Biochemist: The target is the archaeal nickel metallochaperone HypA, which helps hydrogenases mature, and the binder is a nanobody.

Target sequence: MAYRVPTDEILVASIAAAIRDMEMIGSQRQFTDLVRDELHHIDPKYGITEERVRRVAINAGLVRVDVKTRDTGEILDITMCPVCSSRLKQIRGETIYRKVATIAKECPICSFSMRATRLVPVRYTFYNAYPRRPISKRDEQRTL

Starting nanobody: EVQLVESGGGLVQAGGSLRLSCVASGIGANLIAMAWYRQPPGNERDWVATIIGNYIKYADSVKGRFTVSRDNAKNTLYLQMNSLEPEDTATYYCWDYLKRIWGQGTLVTVSS

The predicted pose of the binder on its target:
Amino acid sequence: MAYRVPTDEILVASIAAAIRDMEMIGSQRQFTDLVRDELHHIDPKYGITEERVRRVAINAGLVRVDVKTRDTGEILDITMCPVCSSRLKQIRGETIYRKVATIAKECPICSFSMRATRLVPVRYTFYNAYPRRPISKRDEQRTL
Amino acid sequence: EVQLVESGGGLVQAGGSLRLSCVASGIGANLIAMAWYRQPPGNERDWVATIIGNYIKYADSVKGRFTVSRDNAKNTLYLQMNSLEPEDTATYYCWDYLKRIWGQGTLVTVSS
């Protein structure tokens, strides 16, 4: 059906709201569902993708991400980070034969990196970069 | 509760600079999702800038002249205003997106 695409401003605000009370989110689907719920409070016609939520949240610095990967065994030939879509930085190093070659690719924005073979993401865990203060014993009593 | 207090406003000549401060206080205060707005005399409140985490966006009318920043240690949001013009005359407010609260405002007057 017809849907609206939120602006980056609306999306960033909705991501901040979605994670306000959480320290971590263990799946991309859960993260996207929480953000979609916040967007739907503004306009029920908003649509959003998992990729856009992940990319925008990381680039806005609202989350840090831990990525579980699988080694495909394929020779490394990618230029864009599969996690946040930022351009990968080539890490060059000297071989034992004193030749300089690309030995790894790293994302300058997130923690994703890979070596001689292509790694693919299989699971994302998102950590809130701005968690609430730890709840004191007094605060716990107040909330009970 | 969280309170926002703006300061740093005043009278300045065109071409001058001012730095506004917005101090957040109270239990649970933080400045993760904030904005600056301004209300020119006799007009409605206009958006100036947004800062959410590392995401920053400016209104076209202030881009390149104004800079927003945050000092989490002091719970203070800043608006550095350079190359001020008479059209920048307004009461400036900070806004907290998550708590949905306004500060009381600080008046900036830019003379010709």
């Amino acid at each position: 059906m017809a849907y609206r695409v939120p602006t980056d401003e609306i999306l960033v605000a909705s991501i901040a709201a979605a994670i306000r009370d959480m320290e971590m989110i263990g799946s991309q689907r859960q993260f996207t569902d929480l953000v979609r719920d916040e967007l739907h409070h503004i306009d029920p016609k908003y649509g959003i993708t998992e990729e856009r939520v992940r990319r925008v949240a990381i680039n806005a610095g609202l989350v840090r991400v831990d990525v579980k990967t699988r080694d495909t065994g394929e020779i490394l030939d990618i230029t864009m980070c599969p996690v946040c879509s930022s351009r990968l930085k080539q890490i060059r190093g000297e071989t034992i034969y004193r030749k300089v070659a690309t030995i790894a690719k790293e994302c300058p924005i997130c923690s994703f990196s890979m070596r001689a073979t292509r790694l693919v993401p299989v699971r994302y865990t998102f950590y809130n970069a701005y968690p609430r203060r730890p709840i004191s014993k007094r605060d716990e009593q107040r909330t009970l | 509760e969280v309170q926002l207090v703006e300061s740093g406003g005043g009278l300045v000549q065109a071409g001058g600079s001012l730095r506004l401060s917005c101090v957040a206080s109270g239990i649970g205060a933080n400045l993760i999702a904030m904005a600056w707005y301004r209300q020119p005399p006799g007009n409605e409140r206009d958006w100036v800038a947004t800062i959410i985490g590392n995401y920053i966006k400016y209104a076209d009318s202030v881009k390149g002249r104004f800079t927003v920043s945050r000092d989490n240690a002091k719970n203070t949001l800043y608006l550095q205003m350079n190359s001020l013009e008479p059209e920048d005359t307004a009461t400036y407010y900070c806004w907290d997106y998550l708590k949905r609260i306004w500060g009381q405002g600080t008046l900036v007057t830019v003379s010709s």

How does the starting design sit?

Structural biologist: Numbering each chain sequentially, the nanobody's I32 in CDR1 rests against target loop residues L62 and Y130. In CDR2, I52 meets the target's helical V12 and A13, Y55 lies against E9 and V12, and N54 makes a backbone hydrogen bond with A60. In CDR3, L98 covers the target's A16, A17 and R20. All structures and binding effects here are computed, with nothing measured.

Biochemist: With that as the template, what does the nanobody edit I32->L do?

Structural biologist: I32 contacts the target's L62 and Y130. Predicted affinity decreases sharply, and the variant has no reliable placement. Leucine is just as hydrophobic but branches farther from the backbone, so shape probably matters here.

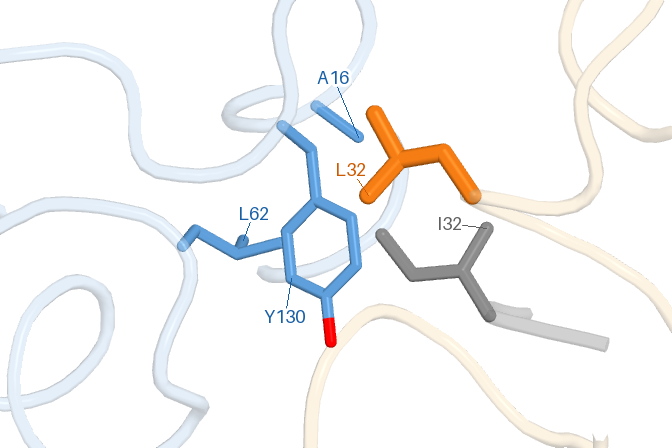
I32->L near target A16, L62 and Y130, with the old side chain gray, the new one orange and target residues blue. These views use one predicted model apiece and draw its polar contacts as dashes; the description keeps to bonds found in a majority of the models.

Biochemist: And the same swap in CDR2, I52->L?

Structural biologist: I52 sits against the target's V12 and A13. The predicted effect is strongly negative, with no trustworthy pose. A side chain branched at the beta carbon may fit this helix surface better.

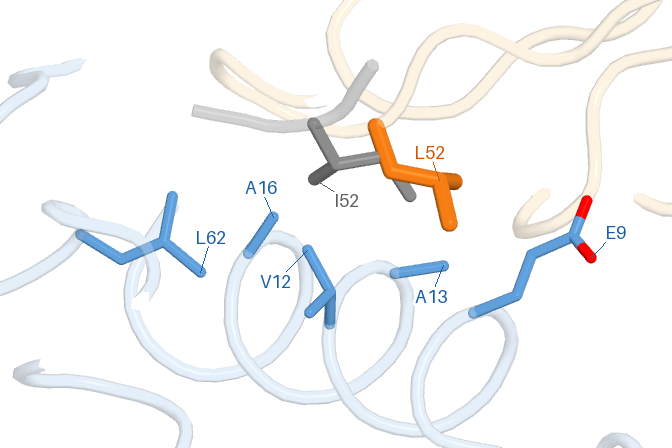
I52->L near target V12, A13 and A16.

Biochemist: What about I52->V with Y55->R?

Structural biologist: Both old residues touch the target's V12, with I52 also on A13 and Y55 on E9. The pair is expected to reduce affinity greatly, and the binding mode becomes uncertain. Arginine could in principle pair with E9, but it gives up a broad ring. This round cannot separate the two edits.

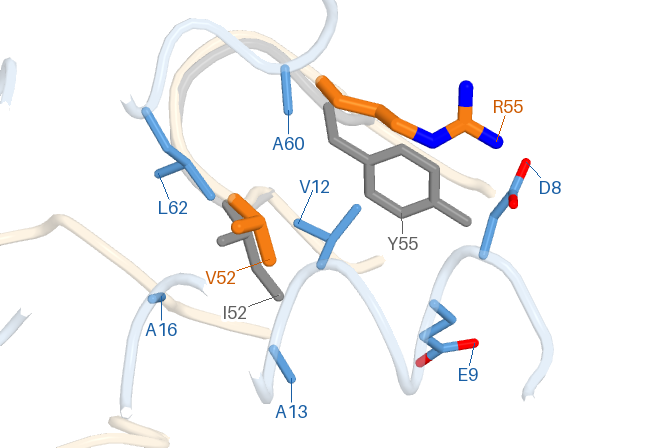
I52->V and Y55->R, overlaid on the template's pose, near target E9, V12 and A13.

Biochemist: How does L98->F fare?

Structural biologist: L98 spans the target's A16, A17 and R20. Predicted affinity increases, and this becomes the template. F98 keeps those partners, and its flat ring plausibly covers the small alanines and the arginine's stem more fully. In CDR1, I27 also gains contact with target I135, and N30 hydrogen bonds to the backbone of target Y130.

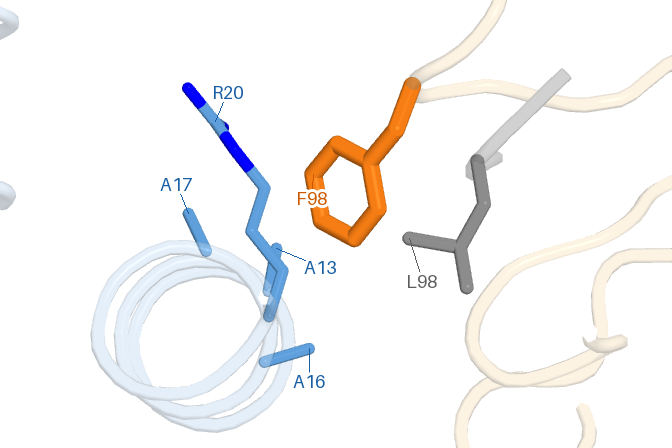
L98->F near target A16, A17 and R20.

Biochemist: What happens with N30->D, I52->V and G53->V together?

Structural biologist: N30 has that bond to Y130, I52 meets the target's V12 and A13, and G53 only grazes A60, L62 and Y130. The combination is predicted to stabilize the complex, so all three carry forward. D30 has no lasting target contact, V52 keeps isoleucine's partners, and V53 settles against L62 and Y130.

The pose shifts too. The nanobody's W47 and T50 reach target E9, and Y55 reaches A60, while I27 leaves I135 and I32 leaves A16 and I19. Filling the space beside glycine with a hydrophobic group is a plausible gain, but no edit can be credited alone.

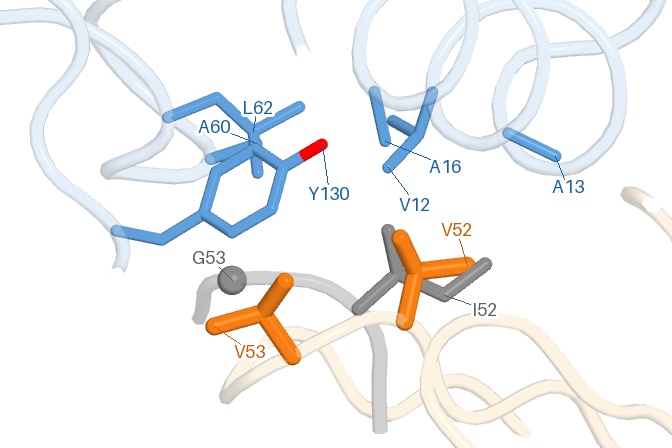
I52->V and G53->V near target V12, A13, L62 and Y130.

Biochemist: Next, K57->S with F98->L?

Structural biologist: K57 in CDR2 brushes the target's D8 and E9, while F98 covers A16, A17 and R20. Predicted affinity decreases steeply, and no dependable pose emerges. Losing a positive charge near two acids could contribute, as could losing the ring.

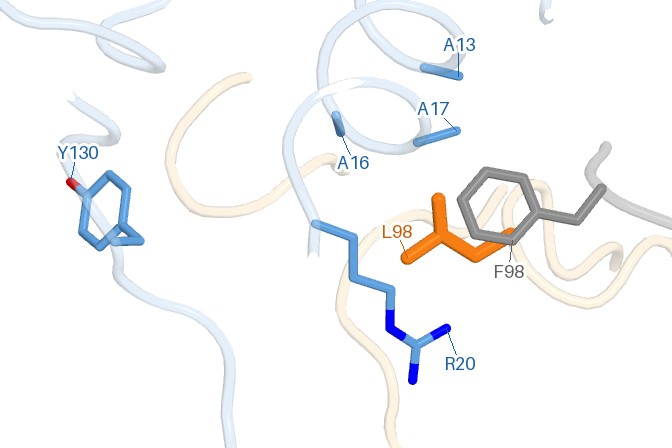
F98->L near target A16, A17 and R20.

Biochemist: What do V53->G and R100->Q do?

Structural biologist: V53 contacts the target's L62 and Y130, and R100 in CDR3 lies against its H41. Together they are predicted to destabilize the complex severely, leaving the placement unresolved. Two separate contact patches change at once, so either edit might be responsible.

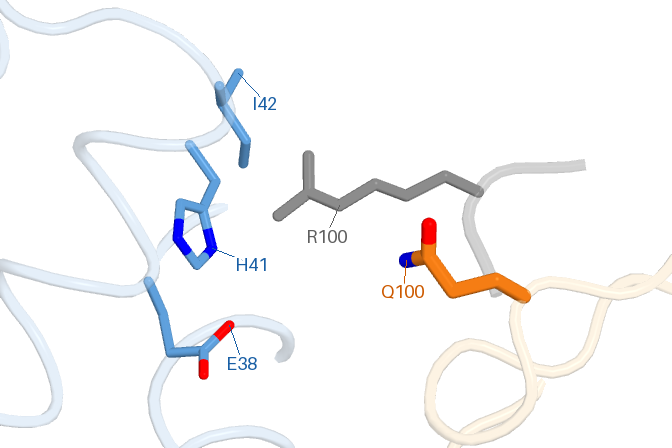
R100->Q near target E38, H41 and I42.

Biochemist: And F98->L by itself?

Structural biologist: That removes the ring from the target's A16, A17 and R20. The predicted effect is strongly negative. L98 now holds only A17, though it reaches all three in the starting design. The shifted pose seems to rely on a longer reach here, and this edit could suffice to explain the result with K57->S.

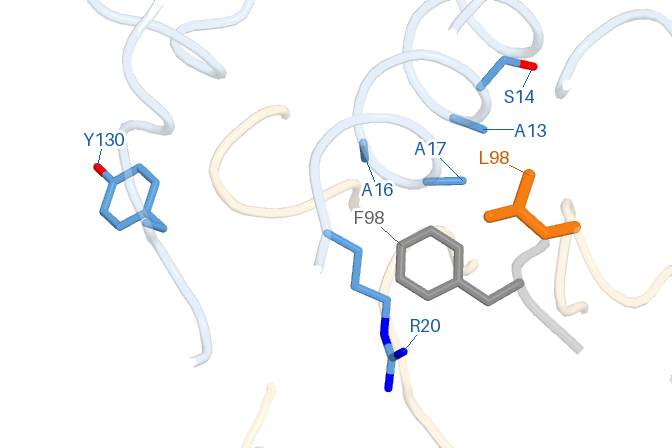
F98->L alone, near target A16, A17 and R20.

Biochemist: What comes of V52->W?

Structural biologist: V52 nestles against the target's V12 and A13. Tryptophan is expected to reduce affinity drastically, and the model finds no convincing arrangement. The indole is probably too bulky for a spot that suits compact, beta-branched residues.

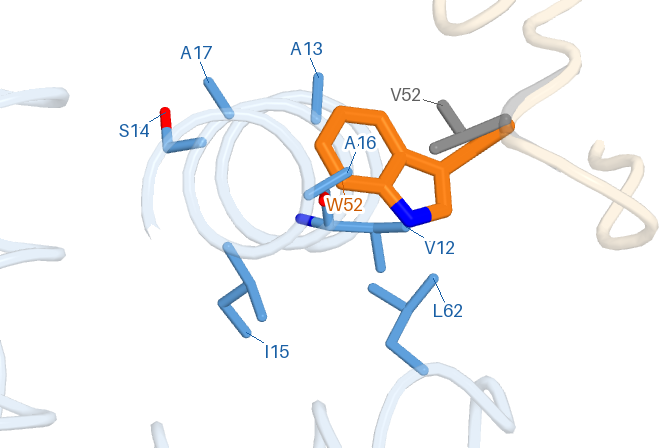
V52->W, overlaid on the template's pose, near target V12, A13 and A16.

Biochemist: How about R100->N?

Structural biologist: R100 leans on the target's H41. Predicted affinity decreases greatly, with no reliable pose. Asparagine is shorter and uncharged, so it may fail to reach the histidine, though that one contact hardly explains so large an effect.

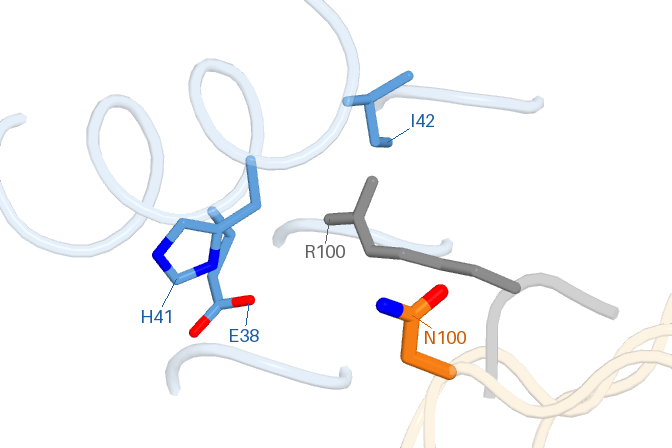
R100->N near target E38, H41 and I42.

Biochemist: What follows from Y55->S and F98->V?

Structural biologist: Y55 touches the target's V12 and A60, and F98 its A16, A17 and R20. The predicted effect is heavily negative, and the nanobody's position is uncertain. Both rings give way to small side chains, which probably cover too little surface, although their shares are unknown.

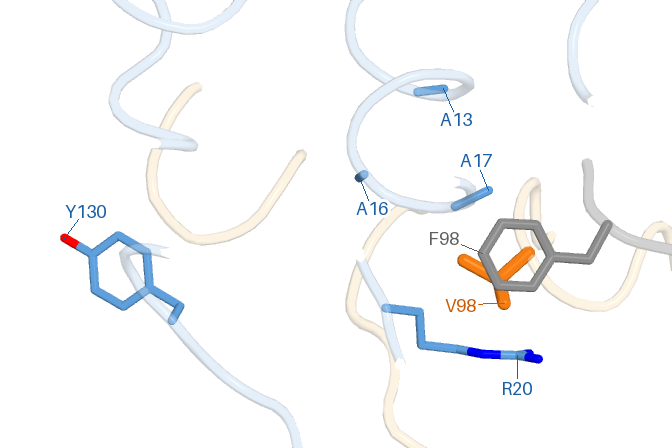
F98->V near target A16, A17 and R20.

Biochemist: And F98->E with R100->S?

Structural biologist: F98 lies across the target's A16, A17 and R20, and R100 against H41. This pair is expected to reduce affinity, so the template stays. The pose shifts, E98 forms a salt bridge with R20, and S100 has no persistent partner. The bridge apparently cannot repay the lost packing, but it may help explain why the predicted loss is milder than for R100->N alone.

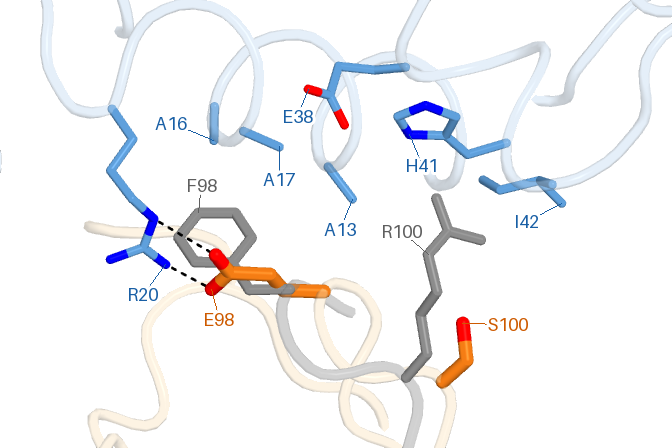
F98->E and R100->S near target A16, A17, R20 and H41.

Biochemist: What about K57->H and Y97->H?

Structural biologist: K57 skims the target's D8 and E9, and Y97 in CDR3 contacts A13. The edits are predicted to destabilize the complex badly, without a credible pose. Histidine is mostly neutral, so it may be a poor substitute beside the acids, and it is rather polar for covering an alanine. Either could matter.

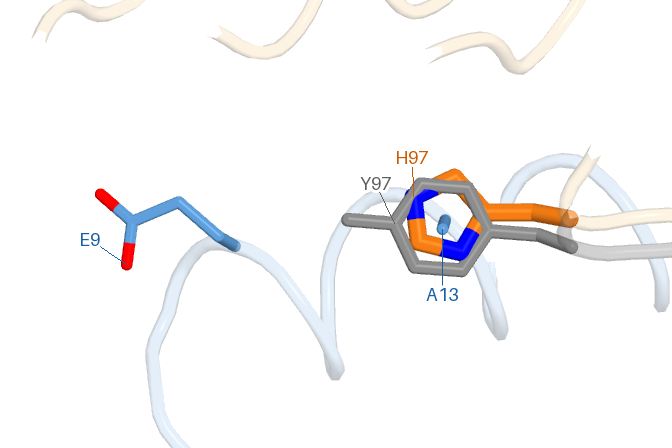
Y97->H near target E9 and A13.

Biochemist: How do Y55->W and Y97->F compare with the template?

Structural biologist: Y55 rests on the target's V12 and A60, and Y97 on A13. The pair is expected to enhance affinity and becomes the new template. W55 keeps both partners and adds D8 and E9, while F97 stays on A13 without the hydroxyl. The indole's wider coverage is a reasonable explanation, but neither edit is tested alone.

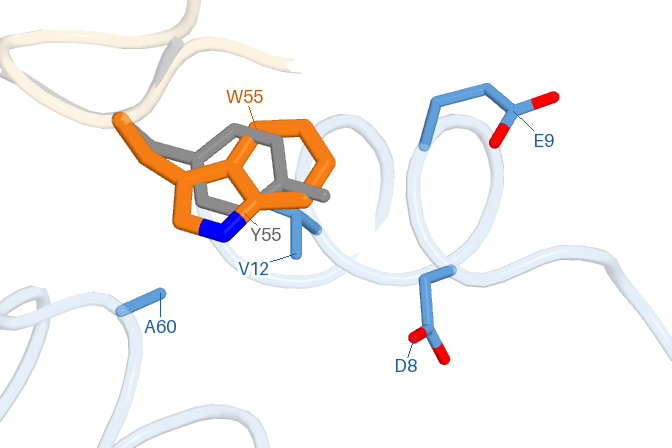
Y55->W near target D8, E9, V12 and A60.

Biochemist: What is the effect of T50->I with R100->L?

Structural biologist: T50 in CDR2 touches the target's E9, and R100 its H41. Predicted affinity decreases sharply, and no pose is dependable. Both edits put purely hydrophobic groups beside polar target residues, which may be unfavorable, though their effects cannot be told apart.

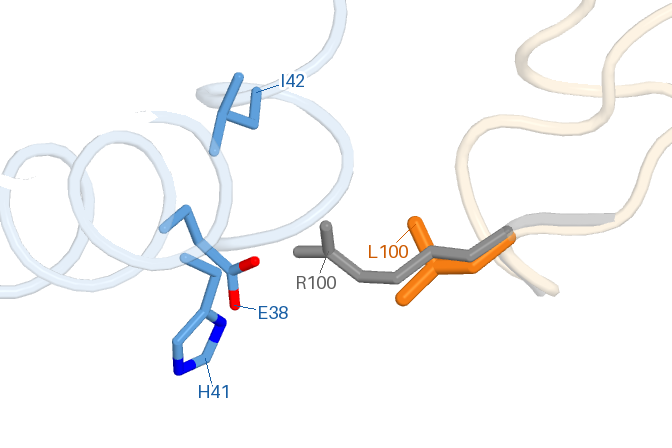
R100->L, overlaid on the template's pose, near target E38, H41 and I42.

Biochemist: And F98->Q?

Structural biologist: F98 still covers the target's A16, A17 and R20. The predicted effect is negative. Q98 touches A17 and hydrogen bonds to R20, but loses A16. The nanobody's A33 gains contact with target A13, while its K99 comes close to the like-charged R20. A polar link to R20 again seems an incomplete replacement for the ring, and repulsion may add to the cost.

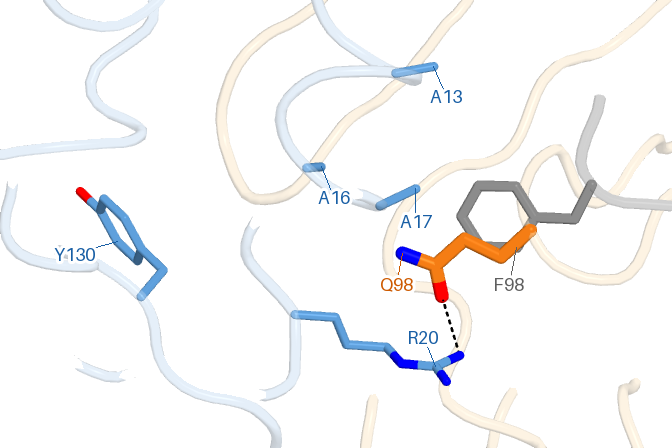
F98->Q near target A16, A17 and R20.

Biochemist: What about K57->E, F98->Y and R100->N together?

Structural biologist: In this template K57 forms a salt bridge with the target's E9, F98 covers A16, A17 and R20, and R100 meets H41. The trio is predicted to destabilize the complex greatly, with no clear binding mode. E57 would probably repel E9, and R100->N is already costly alone in the previous template, so this says little about tyrosine at 98.

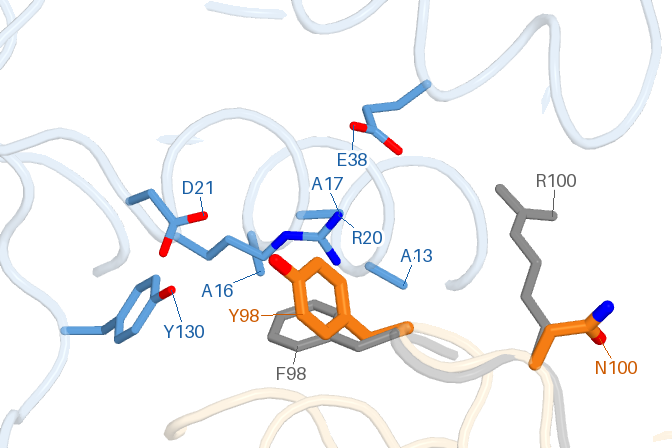
F98->Y and R100->N, overlaid on the template's pose, near target A16, A17, R20 and E38.

Biochemist: Which design comes out best overall?

Structural biologist: The one carrying N30->D, I52->V, G53->V, Y55->W, Y97->F and L98->F. Its predicted affinity is far above the starting design's, and its interface is modelled with confidence.

Final nanobody: EVQLVESGGGLVQAGGSLRLSCVASGIGADLIAMAWYRQPPGNERDWVATIVVNWIKYADSVKGRFTVSRDNAKNTLYLQMNSLEPEDTATYYCWDFFKRIWGQGTLVTVSS

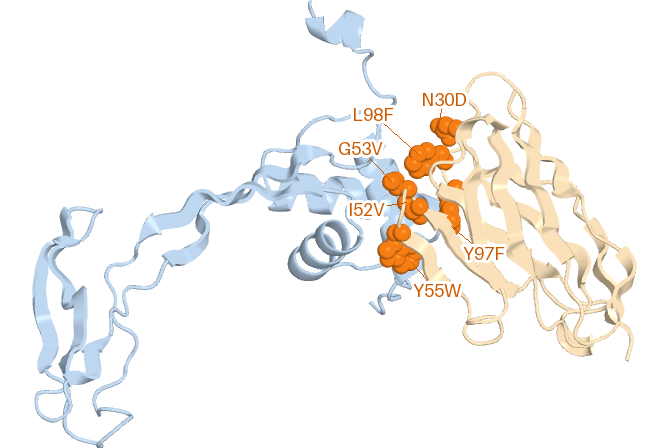
The final complex, with the target pale blue, the nanobody pale orange and side chains that differ from the start as orange spheres.

Biochemist: So what does this target want from a binder?

Structural biologist: The predictions favor aromatic rings along the target's helix: the nanobody's F98 over A16, A17 and R20, F97 on A13, and W55 across D8, E9, V12 and A60. Of these, only F98 is supported by single edits. They also favor compact, beta-branched hydrophobic residues, with V52 on the target's V12 and A13, V53 on L62, Y130 and P131, and I32 on Y130. Around that core, the nanobody's W47 and T50 meet target E9, K57 pairs with its charge, and R100 lies against H41.

The predictions argue against leucine at nanobody positions 32 and 52, tryptophan at 52, smaller or polar replacements for F98, and asparagine at 100. Shrinking the ring at 55, removing the positive charge at 57 and making other swaps at 100 also look risky, though that evidence comes only from combined edits.